User: The target is a DUF2716 domain-containing protein from Actinomycetes.

Target sequence: MTWSPDEVEPPIRVEDVSSAGWIEENVGGFDSGVHALLPAGFEAYVRLLHPSEPSDGRFERWAEVAQRSGRTLHPLARFEDVAGPGDEPPWQGSLPAPVLAALCPVLAAETGTPRQCLFGLWEGWGWSDAGGPMVQLSGRAYTLYEGPIEAALATGDRSAGVFFPQSPNLWWPRDRAWCVATDVDLDSTYIGGSARLAERLAGEPDIEVVPVALNDRLG

Starting nanobody sequence: EVQLVESGGRLVRTGGSLRLSCAASGFTNDNYIIGWFRQAPGKEREVVAAINLRTRYRWHADSVKGRFTISRDNAKNTVYLQMNSLKPEDTAVYYCAARDLGPWTDDDYTYWGQGTQVTVSS

Here is the predicted structure of the unmutated complex.
Amino acid sequence: MTWSPDEVEPPIRVEDVSSAGWIEENVGGFDSGVHALLPAGFEAYVRLLHPSEPSDGRFERWAEVAQRSGRTLHPLARFEDVAGPGDEPPWQGSLPAPVLAALCPVLAAETGTPRQCLFGLWEGWGWSDAGGPMVQLSGRAYTLYEGPIEAALATGDRSAGVFFPQSPNLWWPRDRAWCVATDVDLDSTYIGGSARLAERLAGEPDIEVVPVALNDRLG
Amino acid sequence: EVQLVESGGRLVRTGGSLRLSCAASGFTNDNYIIGWFRQAPGKEREVVAAINLRTRYRWHADSVKGRFTISRDNAKNTVYLQMNSLKPEDTAVYYCAARDLGPWTDDDYTYWGQGTQVTVSS
Repeated sequence: MTWSPDEVEPPIRVEDVSSAGWIEENVGGFDSGVHALLPAGFEAYVRLLHPSEPSDGRFERWAEVAQRSGRTLHPLARFEDVAGPGDEPPWQGSLPAPVLAALCPVLAAETGTPRQCLFGLWEGWGWSDAGGPMVQLSGRAYTLYEGPIEAALATGDRSAGVFFPQSPNLWWPRDRAWCVATDVDLDSTYIGGSARLAERLAGEPDIEVVPVALNDRLG
Repeated sequence: EVQLVESGGRLVRTGGSLRLSCAASGFTNDNYIIGWFRQAPGKEREVVAAINLRTRYRWHADSVKGRFTISRDNAKNTVYLQMNSLKPEDTAVYYCAARDLGPWTDDDYTYWGQGTQVTVSS
């Protein structure tokens, strides 16, 4: 399944933020590692490593970067621990479109409500709607939107007539089968879900994940 | 205060290459888009490439896609425009501009450099 932001409707602002209560009530404090971003209760937690993007536009896995530099990739590595001269840092605060497009079908297969997803977008992006109720998590505020899972491909800034994608910072299906978090300061995305979801993600050629525990430090 | 200084514009022959630099300073965070604009005589100014400094998403106008590449040097706070396969119609003054993405700011590009002339000769 392939999505394009030109072919997908953006999600719609939701004023009633009570649907986020299960996250707000079930995450730890700012310094609680992965738990600062994701609620407890999932069978598995993984860290999705945002790929390196050299200037030629080709995305590279951290494993490839580590192998080239002769360094070891471990689940808590930072990019500078594996990078050598000339390696470009990954995207921060947003998943690149090819990864997001690969992620959406896998996530859709692991929920009974793929048409009813919630998306939190960091207020600091500026293009999201200002004012009104917001989700509060670990010192950040998010505006809440809803739509089908592919609407994640259409989140971003359009105010200057050019689309600048910014993937959701927090998103989950209405049945709460999984939860995805991309903090604005991180080059990784964290996902909680079933063991089957974790296995499927690990098998995707365009997705690089490593297992993490809820109390592991954020990368 | 945000300041942008372009450099690298010069005369080149058709088919040649050129790299423009935009030295950027005064940012308090990475929540900005840096754009390269150009304005040929008698034409409206147009954006040709842009980069989101935080996410590193890169955008290129269709007229330059495959020929121009925007990039950023994190260590030097410098944004580049690599221009290859240059054509006479690429002749213009090129400007670097910044747009603050914060929720309390205008949606427009509000910070501009002085411009650098690129001339592509037959």

Model: All structures and effects on binding here are computed predictions, not measurements.

User: Numbering each chain sequentially, what does T55N in the binder's CDR2 do?

Model: It is expected to reduce affinity. T55 rests against target S94 and W125, but the variant cannot be placed reliably, so the cause is unclear. The starting design remains the template, the best design so far, on which each variant is built.

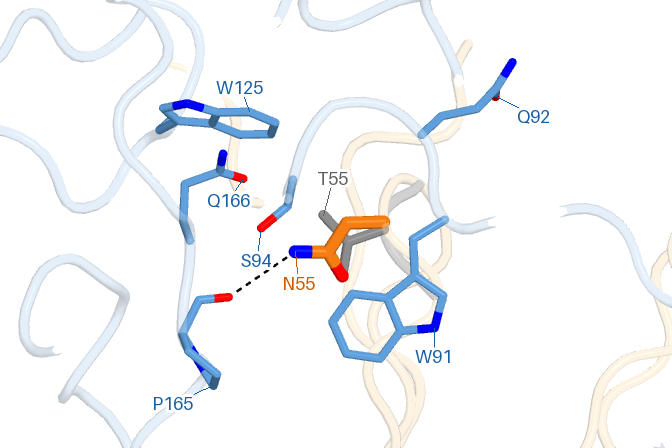
T55N near target S94 and W125, with the old side chain gray, the new one orange and target residues blue. Here and below, any dashes link polar atoms that lie close in one sampled model; a bond that most other predictions lack is treated as absent in the text.

User: What about L101G in CDR3?

Model: A large reduction in affinity is expected. L101 forms a backbone-to-backbone hydrogen bond with target G126. The variant has no dependable pose, though glycine's flexibility may unsettle that pairing.

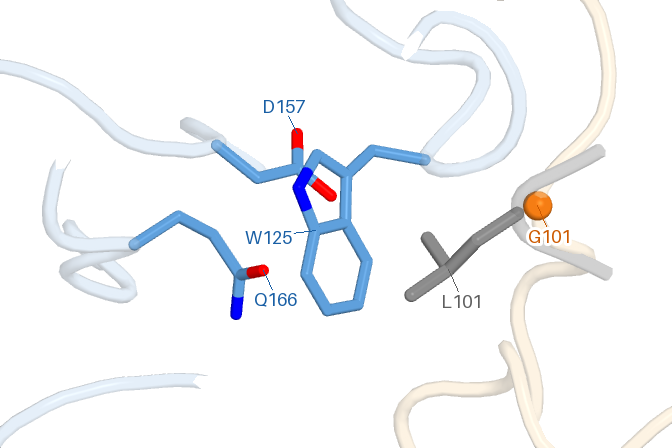
L101G with target W125, D157 and Q166.

User: And R99K, in the same loop?

Model: This replacement is expected to enhance affinity, and it enters the template. Lysine keeps arginine's salt bridge to target D157 and hydrogen bond to S159, and also nestles against S159. The smaller cation may fit better, although binder W59 and D107 lose contact with target F164 and S159, respectively.

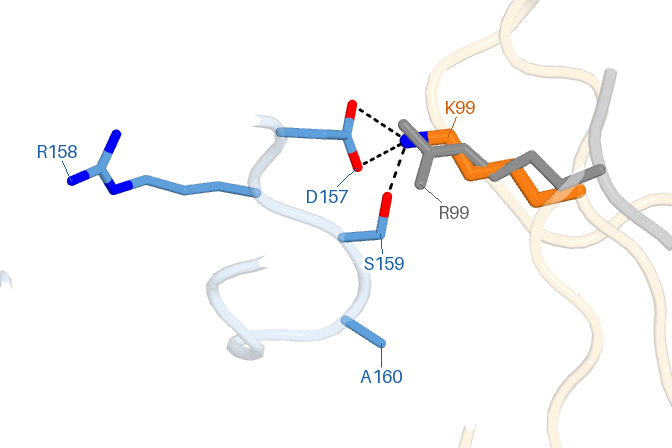
R99K with target D157, R158 and S159.

User: How does D30T in CDR1 fare?

Model: Affinity is expected to fall. D30 only grazes target Q92, and threonine makes no lasting contact, which does little to explain the loss.

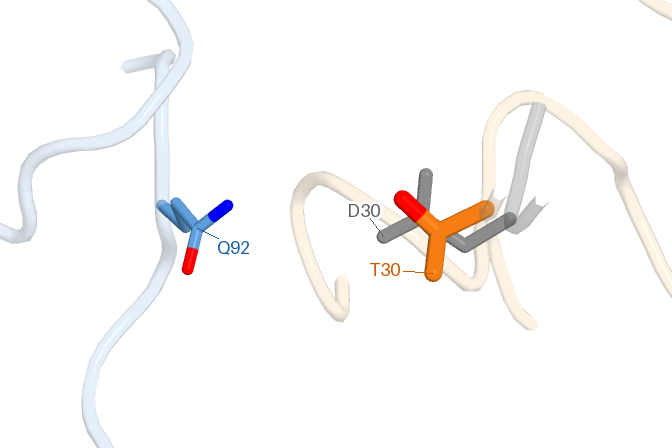
D30T beside target Q92.

User: What happens with A50M in CDR2?

Model: It is expected to reduce affinity. Alanine touches target F164, while methionine also reaches A160 and V162. Other contacts appear, and binder K99 trades its hydrogen bond to target S159 for one to the R158 backbone. The extra bulk may shift an already close fit.

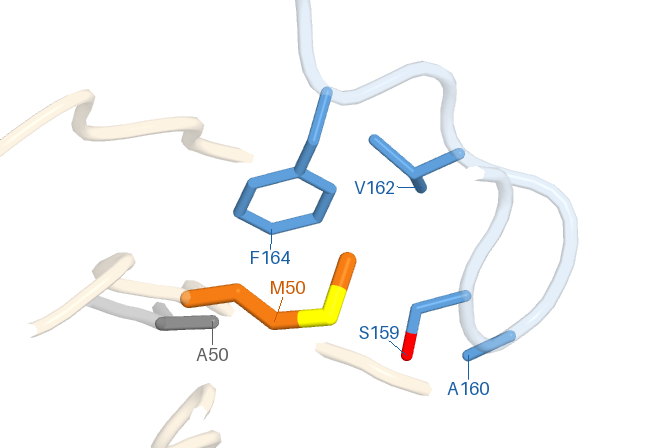
A50M with target A160, V162 and F164.

User: And K99T?

Model: The expected result is much weaker affinity. No trustworthy pose emerges, but short, neutral threonine cannot reproduce lysine's salt bridge to target D157, a likely cause.

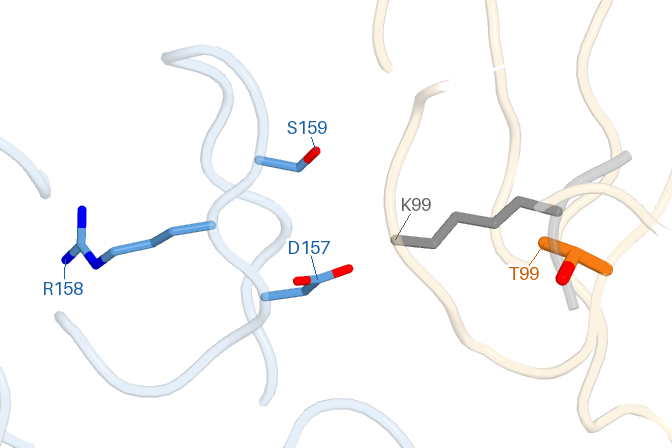
K99T with target D157, R158 and S159.

User: What does R56G do in CDR2?

Model: Reduced affinity is expected. Arginine forms a salt bridge with target E88 and lies against P89, whereas glycine merely brushes E53 and W91. Losing the side chain probably removes support and loosens the loop.

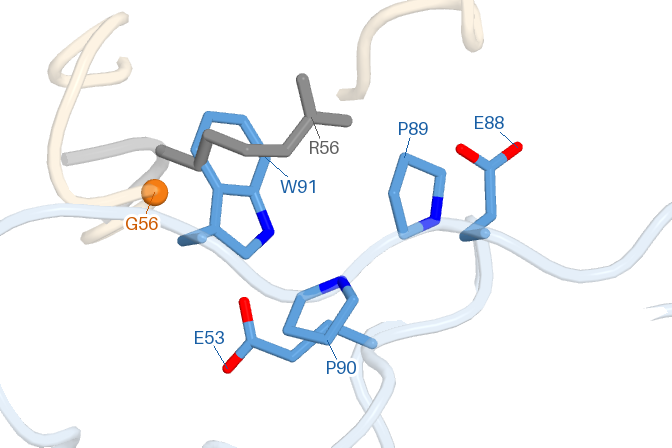
R56G with target E53, E88, P89 and W91.

User: How about D107E in CDR3?

Model: It is expected to enhance affinity and joins R99K in the template. D107 sits near target D157, another negative charge, while glutamate lightly touches target R158, so its extra length may ease repulsion. Elsewhere, binder framework residue F37 meets target A160, and binder R56 loses its salt bridge to E88.

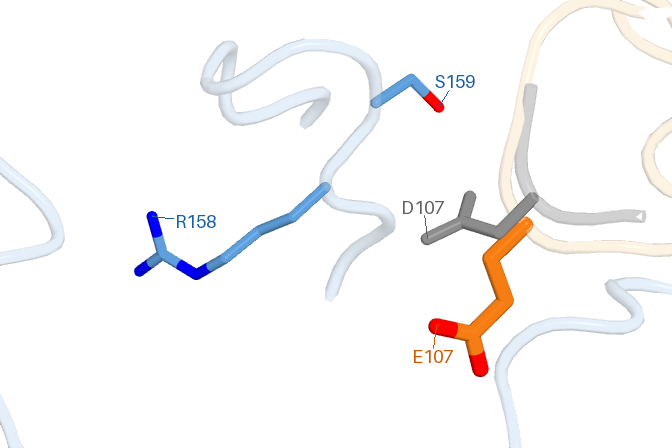
D107E with target R158 and S159.

User: What follows from R56I?

Model: Affinity is expected to drop sharply. In this template R56 still leans on target P89, and the variant has no reliable pose. Since the E88 bridge is already absent, the trouble may be isoleucine's branched shape or the loss of a long, polar side chain.

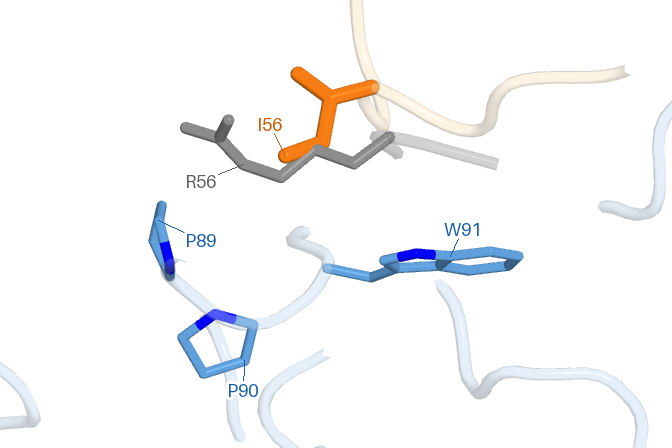
R56I with target P89, P90 and W91.

User: And N31S in CDR1?

Model: This variant is expected to have reduced affinity. Asparagine hydrogen-bonds to the backbone of target G124. Serine only skims W122 and G124, apparently too short to keep the bond, and binder P103 also loses contact with G124.

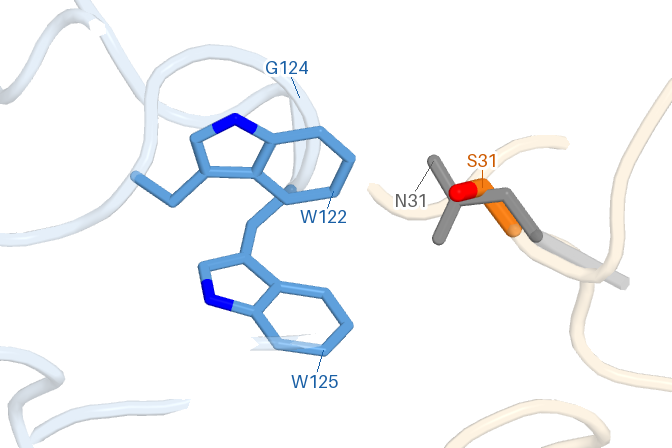
N31S with target W122, G124 and W125.

User: What about W104R in CDR3?

Model: Enhanced affinity is expected, so W104R is carried forward. Tryptophan has no stable target partner, whereas arginine hydrogen-bonds to the backbone of target S128 and touches A130. A flexible, polar side chain may suit this edge better. Binder N31 also gains contact with target W125 and binder K99 bonds to the R158 backbone, while binder P103 parts from G124.

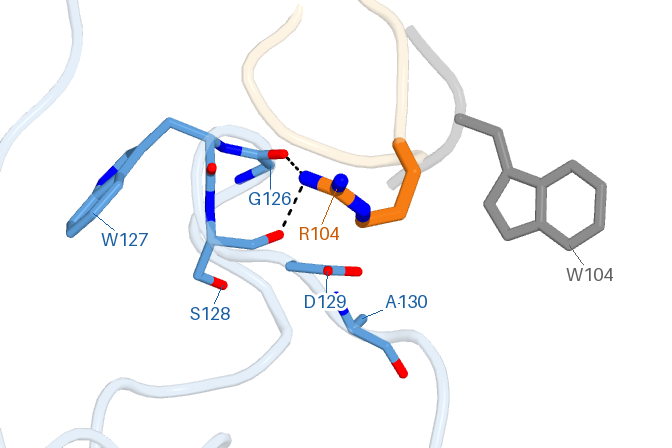
W104R with target residues G126 through A130.

User: What does T55N do on this template?

Model: It is expected to reduce affinity. Threonine contacts target S94; asparagine keeps that, adds W91 and hydrogen-bonds to the P165 backbone. However, binder N31, R54 and R58 lose their respective contacts with target W125, W122 and P54, which may outweigh the local gains.

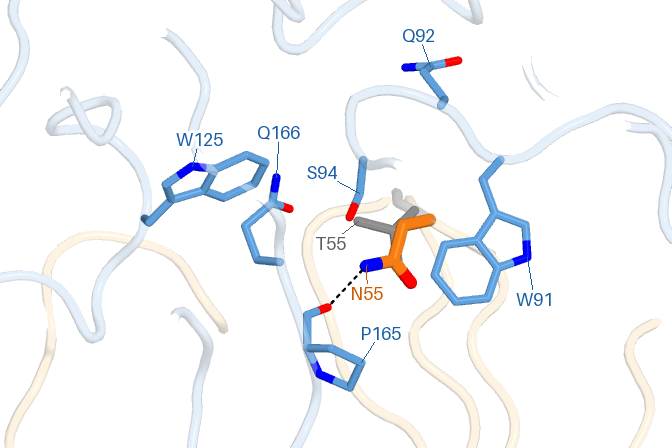
T55N with target W91, S94 and P165.

User: And Y57F in CDR2?

Model: The replacement is expected to enhance affinity and becomes part of the template. Both rings sit against target W91, F164 and P165, so this nonpolar patch may prefer a ring without a hydroxyl. The contacts alone do not explain the gain, as binder R58 and K99 lose hydrogen bonds to the target backbone at P54 and R158.

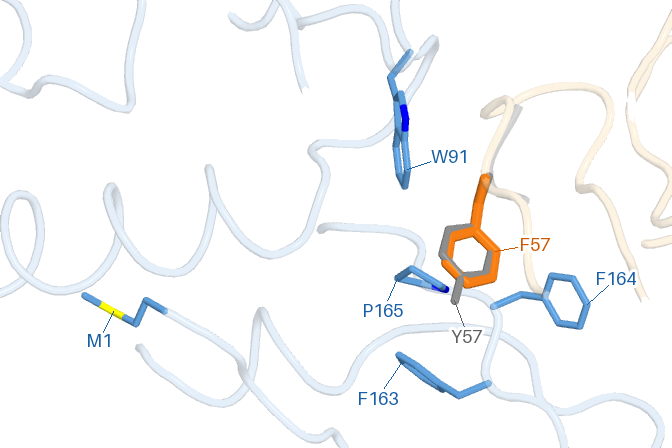
Y57F with target W91, F164 and P165.

User: With F57 present, how does T55N fare?

Model: Lower affinity is again expected. Threonine touches target S94 and shares a backbone hydrogen bond with Q92. Asparagine keeps S94 but exchanges that bond for one to the P165 backbone, and both it and binder R56 reach target W91. Binder N31 loses its bond to target G124, and binder Y109 its contact with S159, again suggesting a cost across the interface.

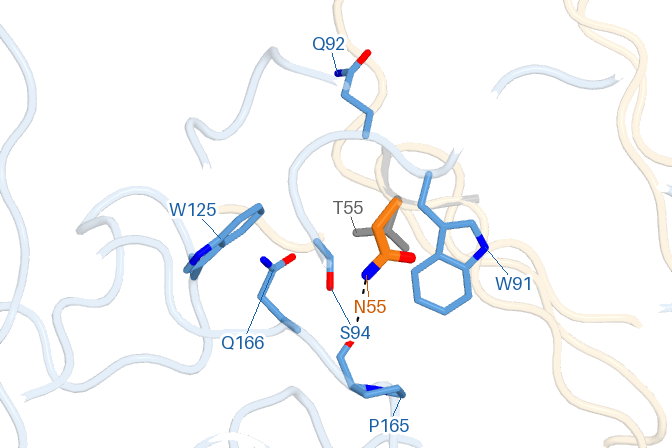
T55N with target W91, Q92, S94 and P165.

User: What about T55F?

Model: It is expected to reduce affinity greatly. The variant cannot be positioned with confidence, but a phenyl ring is plausibly too large for threonine's place beside target Q92 and S94.

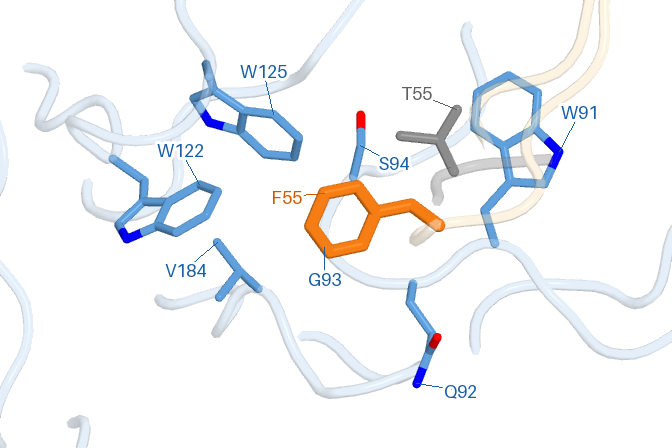
T55F with target W91, Q92, S94 and W125.

User: How does T105G in CDR3 compare?

Model: Affinity is expected to stay about the same, and the template keeps T105. Neither residue steadily engages the target. Binder P103 regains contact with target G124 while binder D108 loses a hydrogen bond to the A160 backbone, changes that may cancel.

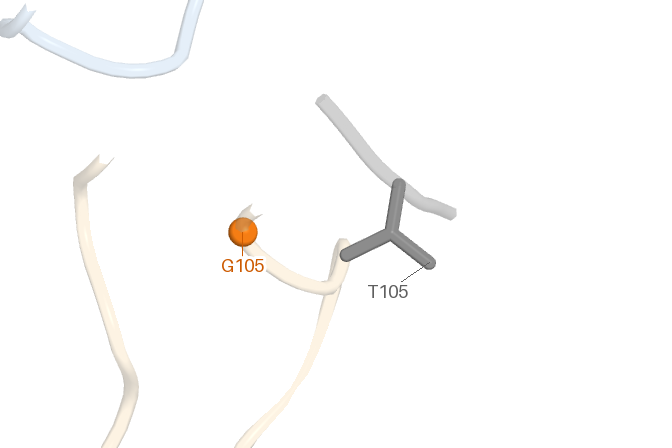
T105G, with the old binder laid onto the new pose and no target residue close enough to draw.

User: And G102S, also in CDR3?

Model: Essentially unchanged affinity is expected, so G102 stays. Glycine and serine both just brush target G124 and G126. Binder R104 gains hydrogen bonds to target S128 and the D129 backbone, without evident benefit.

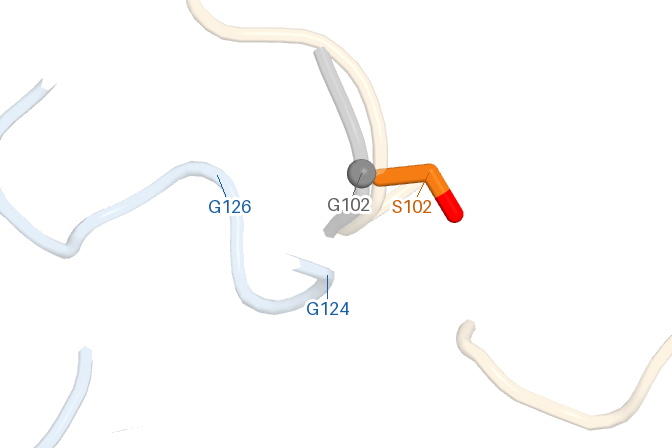
G102S with target G124 and G126.

User: Which design is best overall?

Model: The template carrying Y57F+R99K+W104R+D107E. Together these replacements are expected to enhance affinity greatly over the start, and the interface is modelled with confidence.

Final sequence: EVQLVESGGRLVRTGGSLRLSCAASGFTNDNYIIGWFRQAPGKEREVVAAINLRTRFRWHADSVKGRFTISRDNAKNTVYLQMNSLKPEDTAVYYCAAKDLGPRTDEDYTYWGQGTQVTVSS

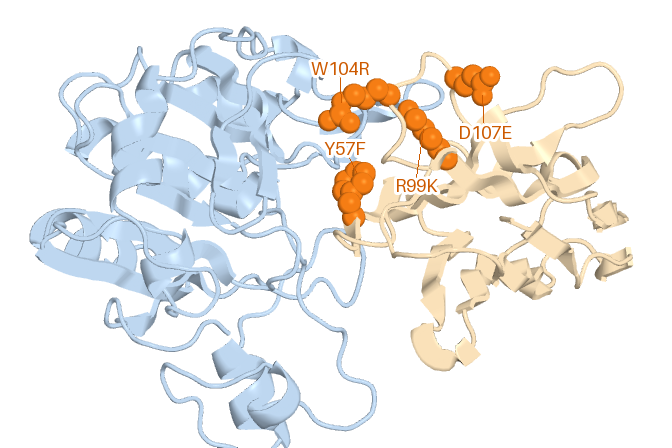
The final complex, with the target pale blue, the binder pale orange and the side chains of Y57F+R99K+W104R+D107E as orange spheres.

User: What does this target want from a binder?

Model: The predictions favor a nonpolar center surrounded by polar anchors. Binder F57 covers target W91, F164 and P165, where phenylalanine is preferred to tyrosine. Binder I33 and a small A50 also meet F164, and binder W59 meets V162.

Around that center, they favor a positive charge at 99, preferably lysine, facing target D157 and S159. Asparagine at 31 and leucine at 101 hold hydrogen bonds to the target backbone at G124 and G126. Binder R54, never varied, forms a salt bridge to target D185 and lies against W122 and W125. Compact threonine is preferred at 55, arginine at 56, and glutamate over aspartate at 107. Arginine is favored over tryptophan at 104, although its contacts do not persist in the final model.

The predictions disfavor methionine at 50, asparagine or phenylalanine at 55, glycine or isoleucine at 56, threonine at 30 or 99, serine at 31 and glycine at 101. Positions 102 and 105 tolerate the small replacements tried. Added contacts at 50 and 55 come with lower predicted affinity, so the models favor side chains that preserve the fit of the whole interface.